Reading the interface of a nanobody against a Nocardia FCD domain

The starting design is a 122-residue nanobody that sits against a largely helical target, an FCD domain-containing protein from Nocardia.

Target sequence: MTWTELHHRTEIVHTVLARAAIDPNDPALFAGIAELDTLFGGVDGLLRALANRWDNHLRVKLELAEIDGRTPLEAYLELAAEQPALRGLLDAHPAIGQTTRERALAR

Starting nanobody: EVQLQASGGGLVQAGGSLRLSCAASGSGFFVFAMAWYRQSPGKERELVAKSSIRRINYADSVKGRFTISNDAAKNTVDLQMNSLKPEDTAVYYCNAEVLIRSGSTVSEGDVWGQGTQVTVSS

Structure prediction before any mutation:
């Protein structure tokens, strides 16, 4: 992935999350986004990338919770409070089919 | 909603090896710990190996012989069992500790797979 592609992907994510912060069920949530198909493979690809972003952040929170003696549920709720737009967007657009959720397990 | 499928059991001679796999399926969950338990006839179910976010723990009787690992290619948590002994004969069960999302609520849960028979002959 080139530096320019990374920048454009980041701008798309920022735009969609800003819209979701207002209304995660907005029918125009994904409208008017140039390069969405090229950079993400469409809305489904963007949703997969955002779900992966959530899972990566959750894994970090769960690692910290294990160190600090906090519960997995506390770690989840902390992340949800910090990133309500991402959580709201993913709740409004659930994945269909087999789970792709990452296991946050020791290697 | 969340289901675990264990596989890979069978019959093996003492000194042999087997690899068990545990796959999680369904939606709306996140696994934060996986464990393998075993149960011999007439005995209580016992922990064999557990993988959490930061730690891996083994029963003393299997240390150095069994390895728990995450197989990203198969999307499974596996138990490699080497140097098998007749006393390892048991039904092996995988267990997952999960965060489950249902609508706007989230909770911690505990899920069990069906057992898979491992038989080690002398």
């Amino acid at each position: 992935m080139t530096w320019t592609e990374l920048h454009h992907r980041t701008e798309i994510v920022h735009t969609v999350l800003a819209r979701a912060a207002i209304d995660p069920n907005d029918p125009a949530l994904f409208a008017g986004i140039a390069e969405l198909d090229t950079l993400f493979g469409g809305v489904d690809g963007l949703l997969r990338a955002l779900a992966n972003r959530w899972d990566n952040h959750l894994r970090v929170k769960l690692e910290l919770a294990e160190i600090d003696g906090r519960t997995p549920l506390e770690a989840y709720l902390e992340l949800a409070a910090e990133q309500p737009a991402l959580r709201g967007l993913l709740d409004a657009h659930p994945a269909i089919g087999q789970t792709t959720r990452e296991r946050a397990l020791a290697r | 909603e969340v289901q675990l499928q264990a596989s890979g059991g069978g019959l093996v001679q003492a000194g042999g090896s087997l690899r068990l796999s545990c796959a999680a399926s369904g939606s709306g969950f996140f696994v934060f710990a996986m464990a393998w338990y075993r149960q011999s006839p007439g005995k209580e179910r016992e922990l064999v190996a557990k993988s959490s976010i930061r730690r891996i723990n083994y029963a003393d009787s299997v240390k150095g012989r069994f390895t728990i690992s995450n197989d990203a290619a198969k999307n499974t948590v596996d138990l490699q069992m080497n140097s098998l002994k007749p006393e390892d004969t048991a039904v092996y069960y995988c267990n997952a500790e999960v965060l489950i999302r249902s609508g706007s609520t989230v909770s911690e849960g505990d899920v069990w797979g069906q057992g898979t028979q491992v038989t080690v002959s002398s």

Every structure and binding change here is a computer prediction, not an observation. Numbering runs sequentially along each chain, without an antibody scheme. Residues belong to the nanobody unless labelled as the target's.

All three binding loops take part. In CDR1, Phe30 lies against target Leu58 and Leu62, and Phe32 against target Pro72. In CDR2, Ser52, Ile53 and Arg54 hydrogen-bond to target Glu66, while the backbone pairs with target Ala106 in the tail. In CDR3, Leu99 and Val106 cover target Leu73 and Tyr76, and Arg101 forms a salt bridge with target Asp91.

We begin with Ser51 to Gln, Ile56 to Leu and Leu99 to Ala. Predicted affinity falls far below that of the start, and no reliable pose emerges. Ser51 and Ile56 originally contact target Ala106, and Leu99 covers target Pro72, Leu73 and Tyr76. Alanine probably leaves that hydrophobic patch underfilled.

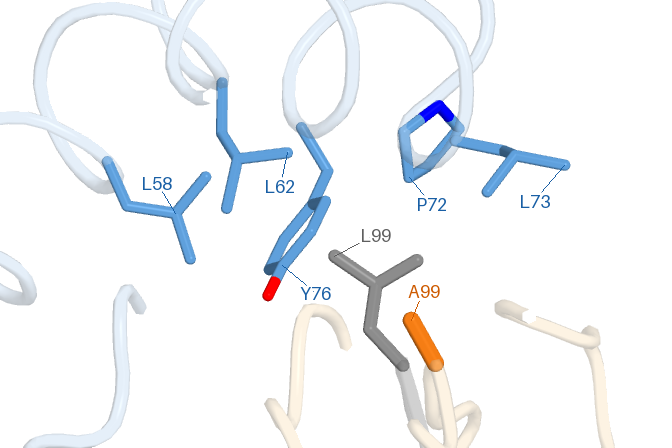
Leu99 to Ala, laid onto the earlier pose near target Pro72, Leu73 and Tyr76, with the old side chain gray, the new one orange and target residues blue. Throughout, dashed lines are the polar contacts of just the one model drawn; a bond that most other predictions lack is treated as absent in the text.

Phe29 to Gln, Phe32 to Tyr and Ile53 to His together make a poorer predicted binder, again with an uncertain pose. Ile53 normally rests on target Leu62 and Ala104, which may suit a polar ring less well.

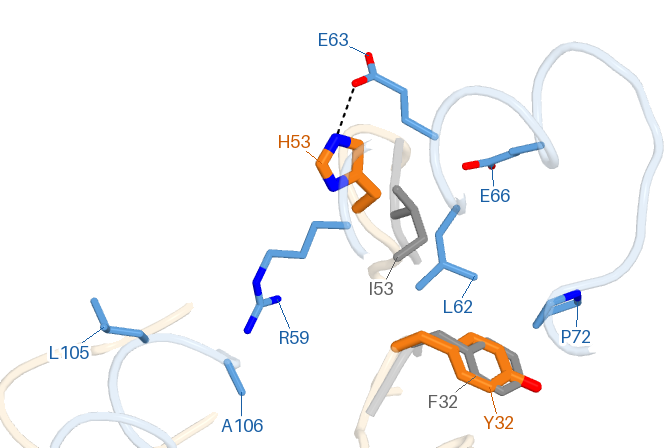
Ile53 to His and Phe32 to Tyr, with target Leu62, Glu66 and Pro72.

Carrying Phe30 to Ile, Val31 to Ile and Ile53 to Met, the modelled complex appears more stable and becomes the best design so far. Ile30 keeps target Leu58 and adds Tyr76, while residue 31 moves from target Arg103 to Leu105. Met53 gives up backbone pairing with target Ala106 but lies along the target's Arg59, Leu62 and Glu63. Its flexible chain may follow that helix well, though the credit is shared.

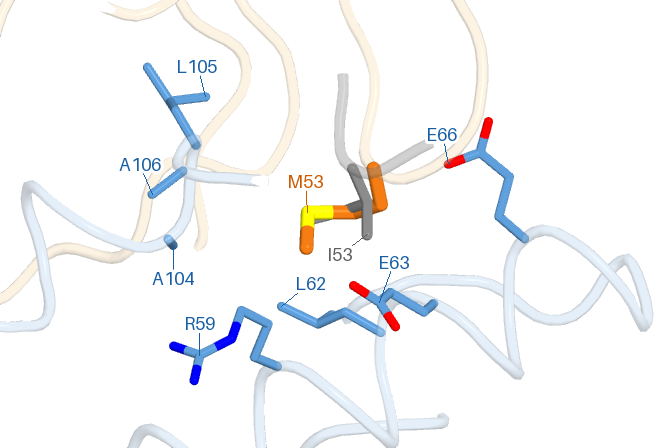
Ile53 to Met, with target Arg59, Leu62, Glu63 and Glu66.

Ser27 to Ala, Ala33 to Tyr, Met53 to Leu and Arg101 to Gln appear to impair predicted binding severely. Branched Leu53 loses target Arg59, Glu63 and the backbone bond to Glu66, turning toward the tail. Gln101 hydrogen-bonds to target Tyr76 and Asp91, evidently without rescuing the set.

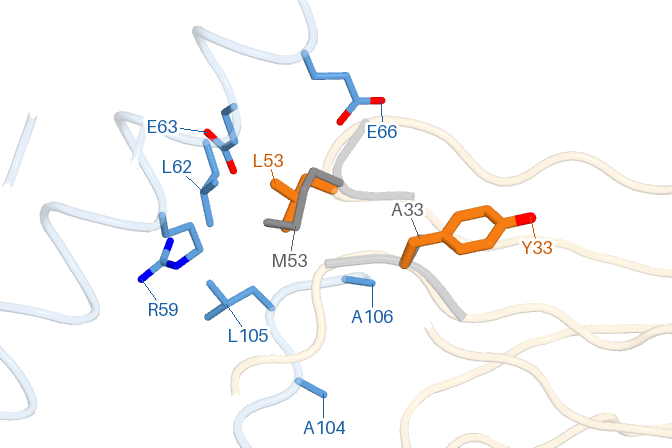
Met53 to Leu and Ala33 to Tyr, with target Leu62, Glu66 and Leu105.

Next come Ile31 to Thr, Ser52 to Tyr, Ser104 to Arg and Glu108 to Asp: probably a large loss in computed affinity. No pose is dependable. Tyrosine may be too bulky where Ser52 bonds to target Glu66, and threonine offers target Leu105 less hydrophobic surface.

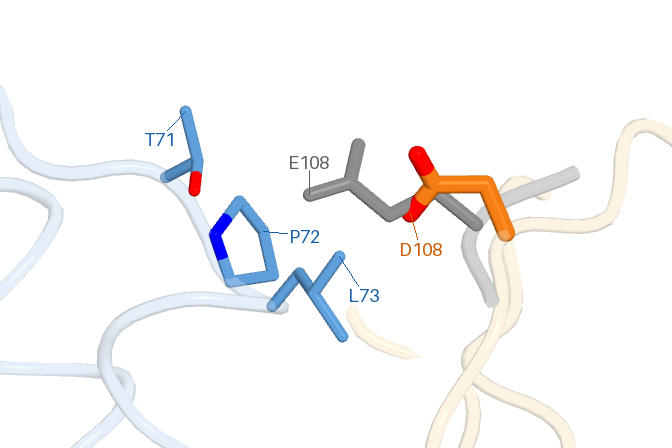
Glu108 to Asp, laid onto the earlier pose beside target Pro72 and Leu73.

With Ile30 to Tyr, Phe32 to Leu, Ala33 to Ile and Met34 to Leu, binding is expected to be poorer. Tyr30 gains a hydrogen bond to target Asp55 but leaves the target's Tyr76, and Leu34 loses Met34's contact with target Leu105. These losses may outweigh Leu32's new reach to target Leu62.

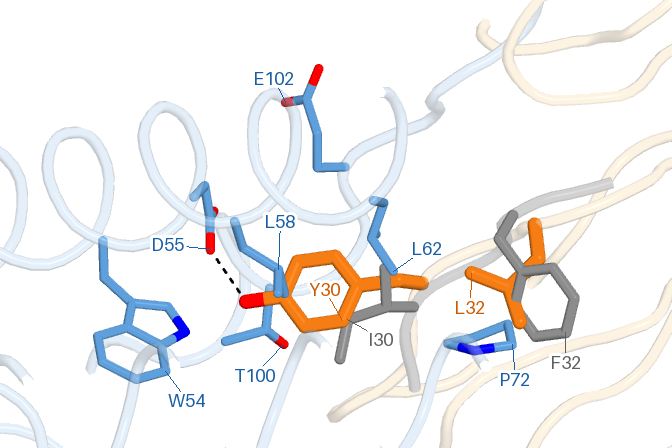
Ile30 to Tyr and Phe32 to Leu, with target Asp55, Leu58, Leu62 and Pro72.

For Phe29 to Met, Ser51 to Arg and Ser104 to Thr, predicted affinity is on par with the best design so far, which stays. Arg51 bonds to the backbone of target Leu105 and Arg55 pairs with target Glu66, but residue 29 loses target Glu102. Gains and losses may cancel.

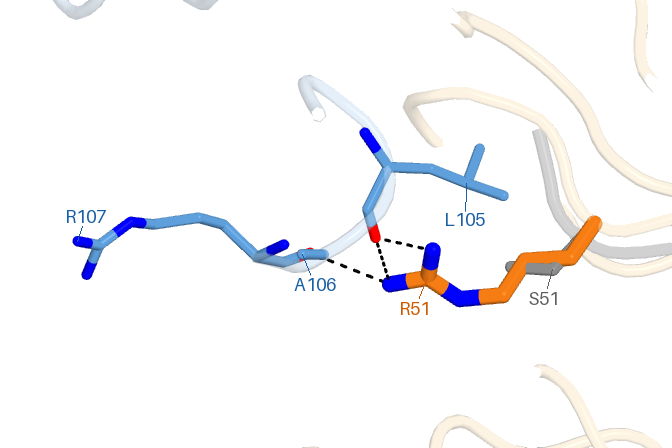
Ser51 to Arg, with target Leu105, Ala106 and Arg107.

Gly28 to Pro, Phe32 to Tyr, Arg54 to Val and Ser102 to Arg make the nanobody bind better in the model, and all are carried forward. Val54 keeps arginine's contacts with target Glu63, Glu66 and Ile67, so charge seems dispensable there. Tyr32 stays on target Pro72. The pose shifts, bringing Ile30, Ile31 and Ser52 into new contacts with the target's tail, perhaps because proline stiffens CDR1.

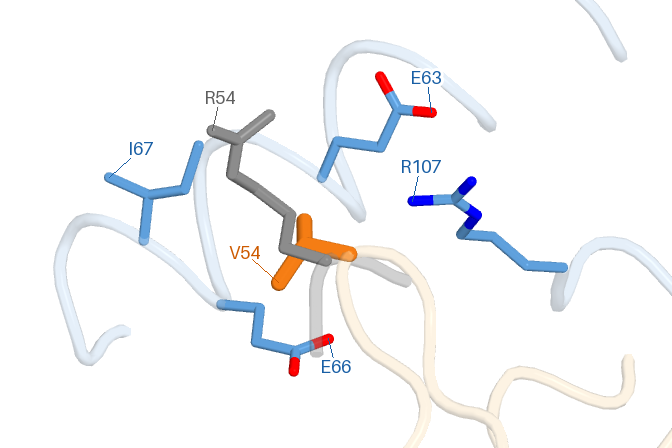
Arg54 to Val, with target Glu63, Glu66 and Ile67.

Given Ile30 to Leu, Tyr32 to Asn and Met53 to Trp, the predicted complex looks far less stable, with no trustworthy pose. Tryptophan may not fit where Met53 lies between the target's helix and tail, and asparagine gives target Pro72 little to rest on.

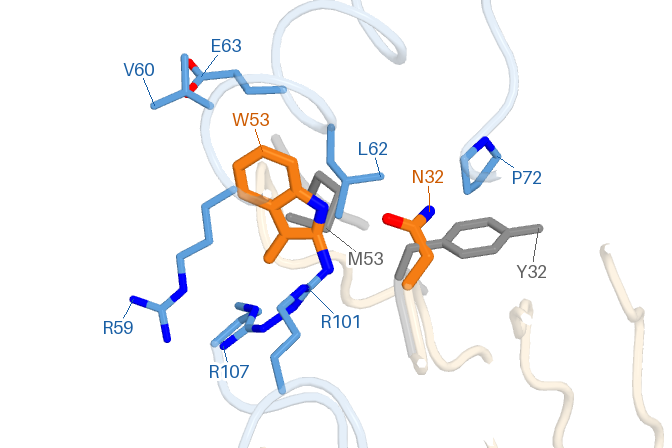
Met53 to Trp and Tyr32 to Asn, with target Arg59, Leu62, Glu63 and Pro72.

Gly26 to Arg, Phe29 to Arg and Arg101 to Ser are predicted to impair binding. Arg26 finds target Thr99, but residue 29 lets go of target Arg103, and the pose shifts. Short, neutral Ser101 forfeits the salt bridge to target Asp91, a plausible cost.

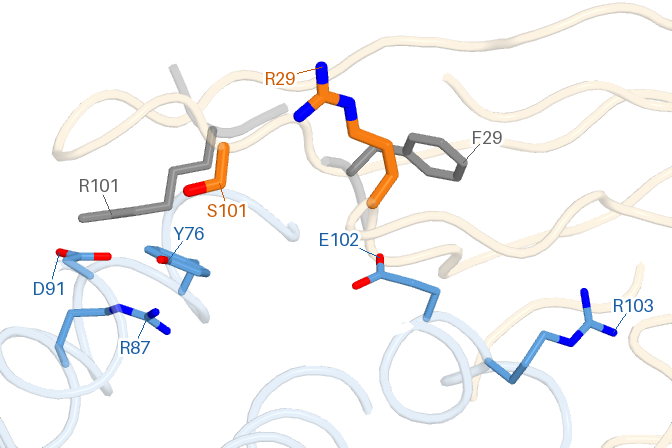
Arg101 to Ser and Phe29 to Arg, with target Tyr76, Asp91 and Arg103.

My reading of Pro28 to Gly, Tyr32 to Phe and Val106 to Leu is a steep loss in predicted affinity. Leu106 adds target Leu77 and Phe32 keeps target Pro72, yet Ile30 and Ile31 lose contacts with the target's tail. This fits the idea that proline helps position the loop, without proving it.

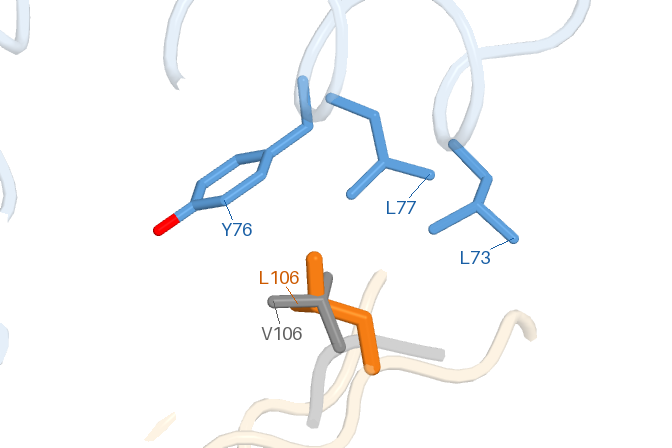
Val106 to Leu, with target Leu73, Tyr76 and Leu77.

If we make Phe29 to Tyr, Ile30 to Leu and Leu99 to Asn, modelled binding is much poorer and the pose is unresolved. Asparagine brings a polar amide to target Leu73 and Tyr76, probably a poor substitute for leucine's hydrocarbon.

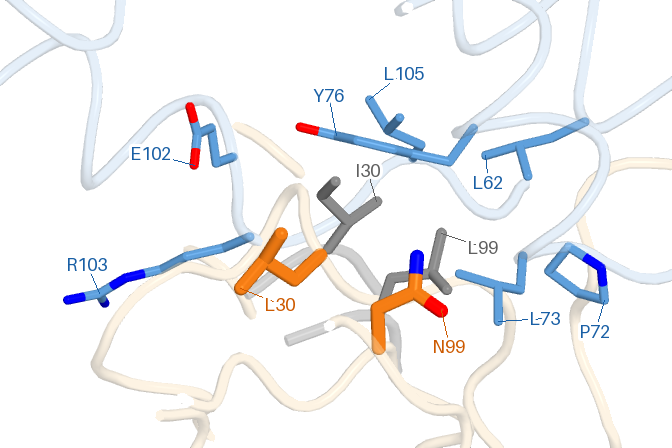
Ile30 to Leu and Leu99 to Asn, laid onto the earlier pose near target Leu73, Tyr76 and Leu105.

With Phe29 to Leu, Val54 to Ile and Glu108 to Tyr, computed affinity declines sharply. The pose shifts, and these positions lose their respective holds on target Arg103, Glu66 and Leu73. We cannot tell which mutation drives the movement.

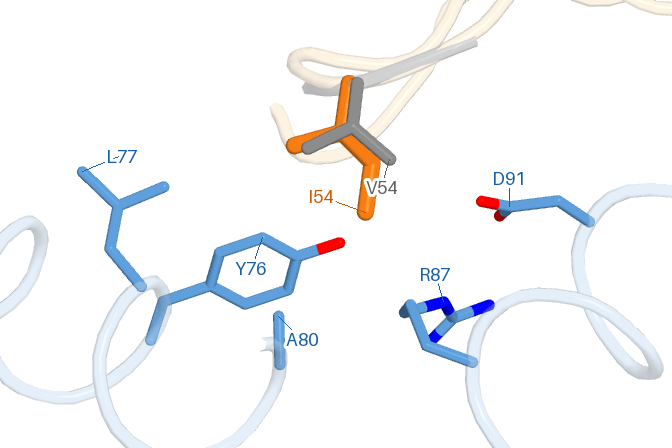
Val54 to Ile, with the old binder laid onto the new pose and target Tyr76, Leu77 and Ala80 drawn.

Ile30 to Pro, Ile31 to Asn, Tyr32 to Leu and Ala33 to Gly yield a far weaker predicted binder that finds no convincing pose. Replacing both isoleucines removes hydrophobic bulk facing target Leu58, Tyr76 and Ala104. Proline could also distort the backbone beside residue 31, which pairs with the target's tail.

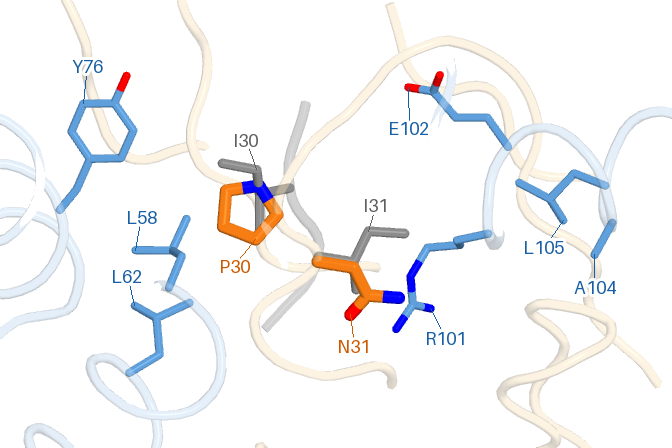
Ile30 to Pro and Ile31 to Asn, with target Leu58, Tyr76, Ala104 and Leu105.

Carrying Phe29 to Leu, Tyr32 to Phe, Ser52 to Asn and Arg101 to Lys, the modelled complex appears much less stable. Lys101 keeps the salt bridge to target Asp91 but loses the target's Tyr76. In the shifted pose, Asn52 no longer pairs with target Arg107 and Met53 loses its bond to target Glu66. Keeping the charge is apparently not enough.

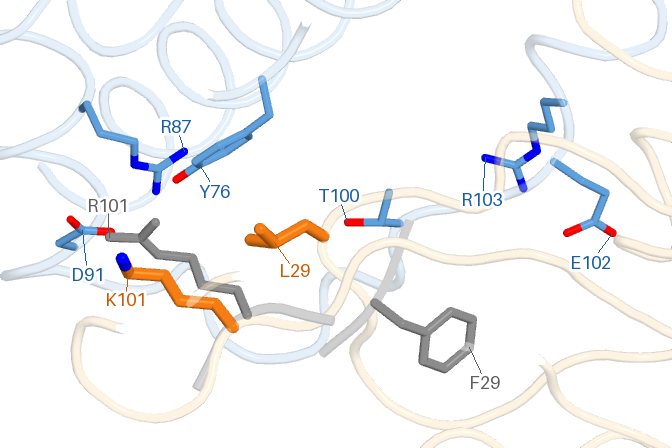
Arg101 to Lys and Phe29 to Leu, with target Tyr76, Arg87 and Asp91.

Phe29 to Tyr, Tyr32 to Leu and Glu108 to Tyr appear to improve predicted binding, giving a new best design so far. As the pose shifts, residue 29 leaves target Arg103 to pack against and hydrogen-bond with the target's Tyr76, Arg87 and Asp91. A ring tipped with a hydroxyl suits such a mixed site. Leu32 spans target Leu62 and Pro72, while Tyr108 only grazes target Leu73. Each mutation has appeared earlier in a losing set, so context seems to matter.

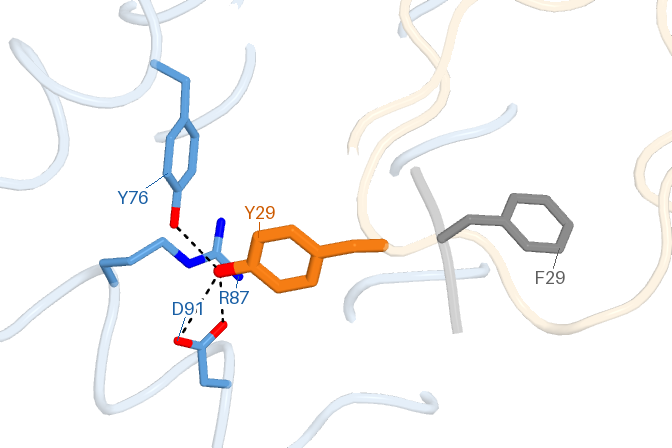
Phe29 to Tyr, with the old binder laid onto the new pose beside target Tyr76, Arg87 and Asp91.

Pro28 to Thr, Ser51 to Tyr and Val106 to Ile probably bring a large drop in modelled affinity. Tyr51 adds packing on the target's tail, and Ile106 keeps valine's partners. However, Ser52 loses its pairing with target Ala106, and Tyr29 and Ile30 lose packing on target Asp91 and Leu58 respectively. Local gains may come at the expense of the wider fit.

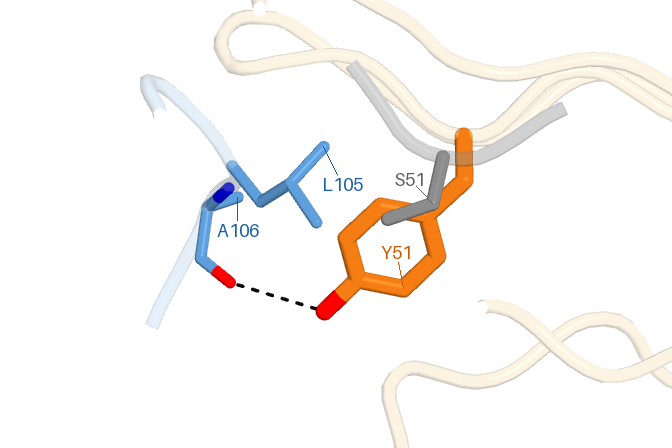
Ser51 to Tyr, with target Leu105 and Ala106.

With Tyr29 to Gly, Ile30 to Trp and Leu99 to Ile, binding is expected to be far poorer. The nanobody adopts a different pose. Glycine abandons the tyrosine's network, while Trp30 and Ile99 both leave target Tyr76 for the target's Pro72.

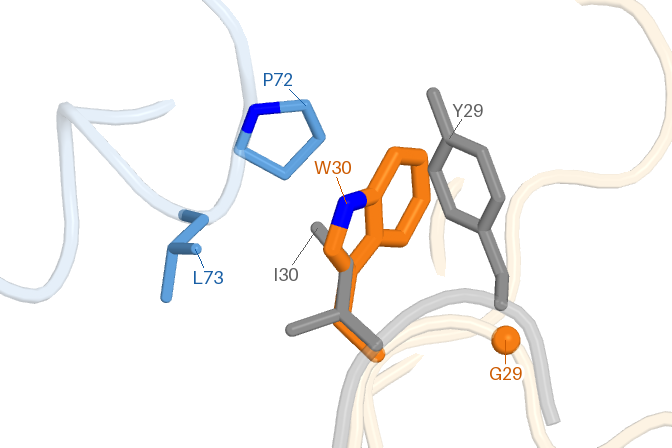
Ile30 to Trp and Tyr29 to Gly, with the old binder laid onto the new pose beside target Pro72 and Leu73.

The overall best comes from the step that introduces Tyr29, Leu32 and Tyr108, and it retains Pro28, Ile30, Ile31, Met53, Val54 and Arg102. Its interface is modelled with confidence, and it is predicted to bind far better than the start.

Final nanobody: EVQLQASGGGLVQAGGSLRLSCAASGSPYIILAMAWYRQSPGKERELVAKSSMVRINYADSVKGRFTISNDAAKNTVDLQMNSLKPEDTAVYYCNAEVLIRRGSTVSYGDVWGQGTQVTVSS

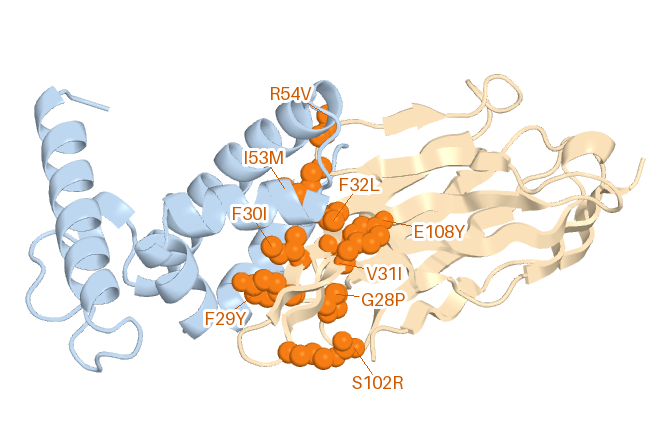
The whole final complex, with the target pale blue, the binder pale orange and side chains that differ from the start as orange spheres.

What does this target want? Since mutations come in groups, the answer is an inference. The predictions favor medium-sized hydrophobic side chains over the target's Leu58, Leu62, Pro72, Leu73 and Tyr76, supplied by Ile30, Leu32, Met53, Val54, Leu99 and Val106. At the polar edge, they favor Tyr29 between target Tyr76, Arg87 and Asp91, with Arg101 pairing with target Asp91 and Arg55 with target Glu66. Along the target's tail, they favor Ile31 and Met34 on its Leu105, and Ser51 and Ser52 hydrogen-bonded to its Ala106. Pro28 may help by shaping CDR1.

The predictions disfavor sets that put large rings at 30, 52 or 53, shrink or add polarity to Leu99, enlarge Val106, or replace Arg101. Even swaps between leucine and isoleucine deserve caution, and a new contact is of little use if the loops lose their hold elsewhere.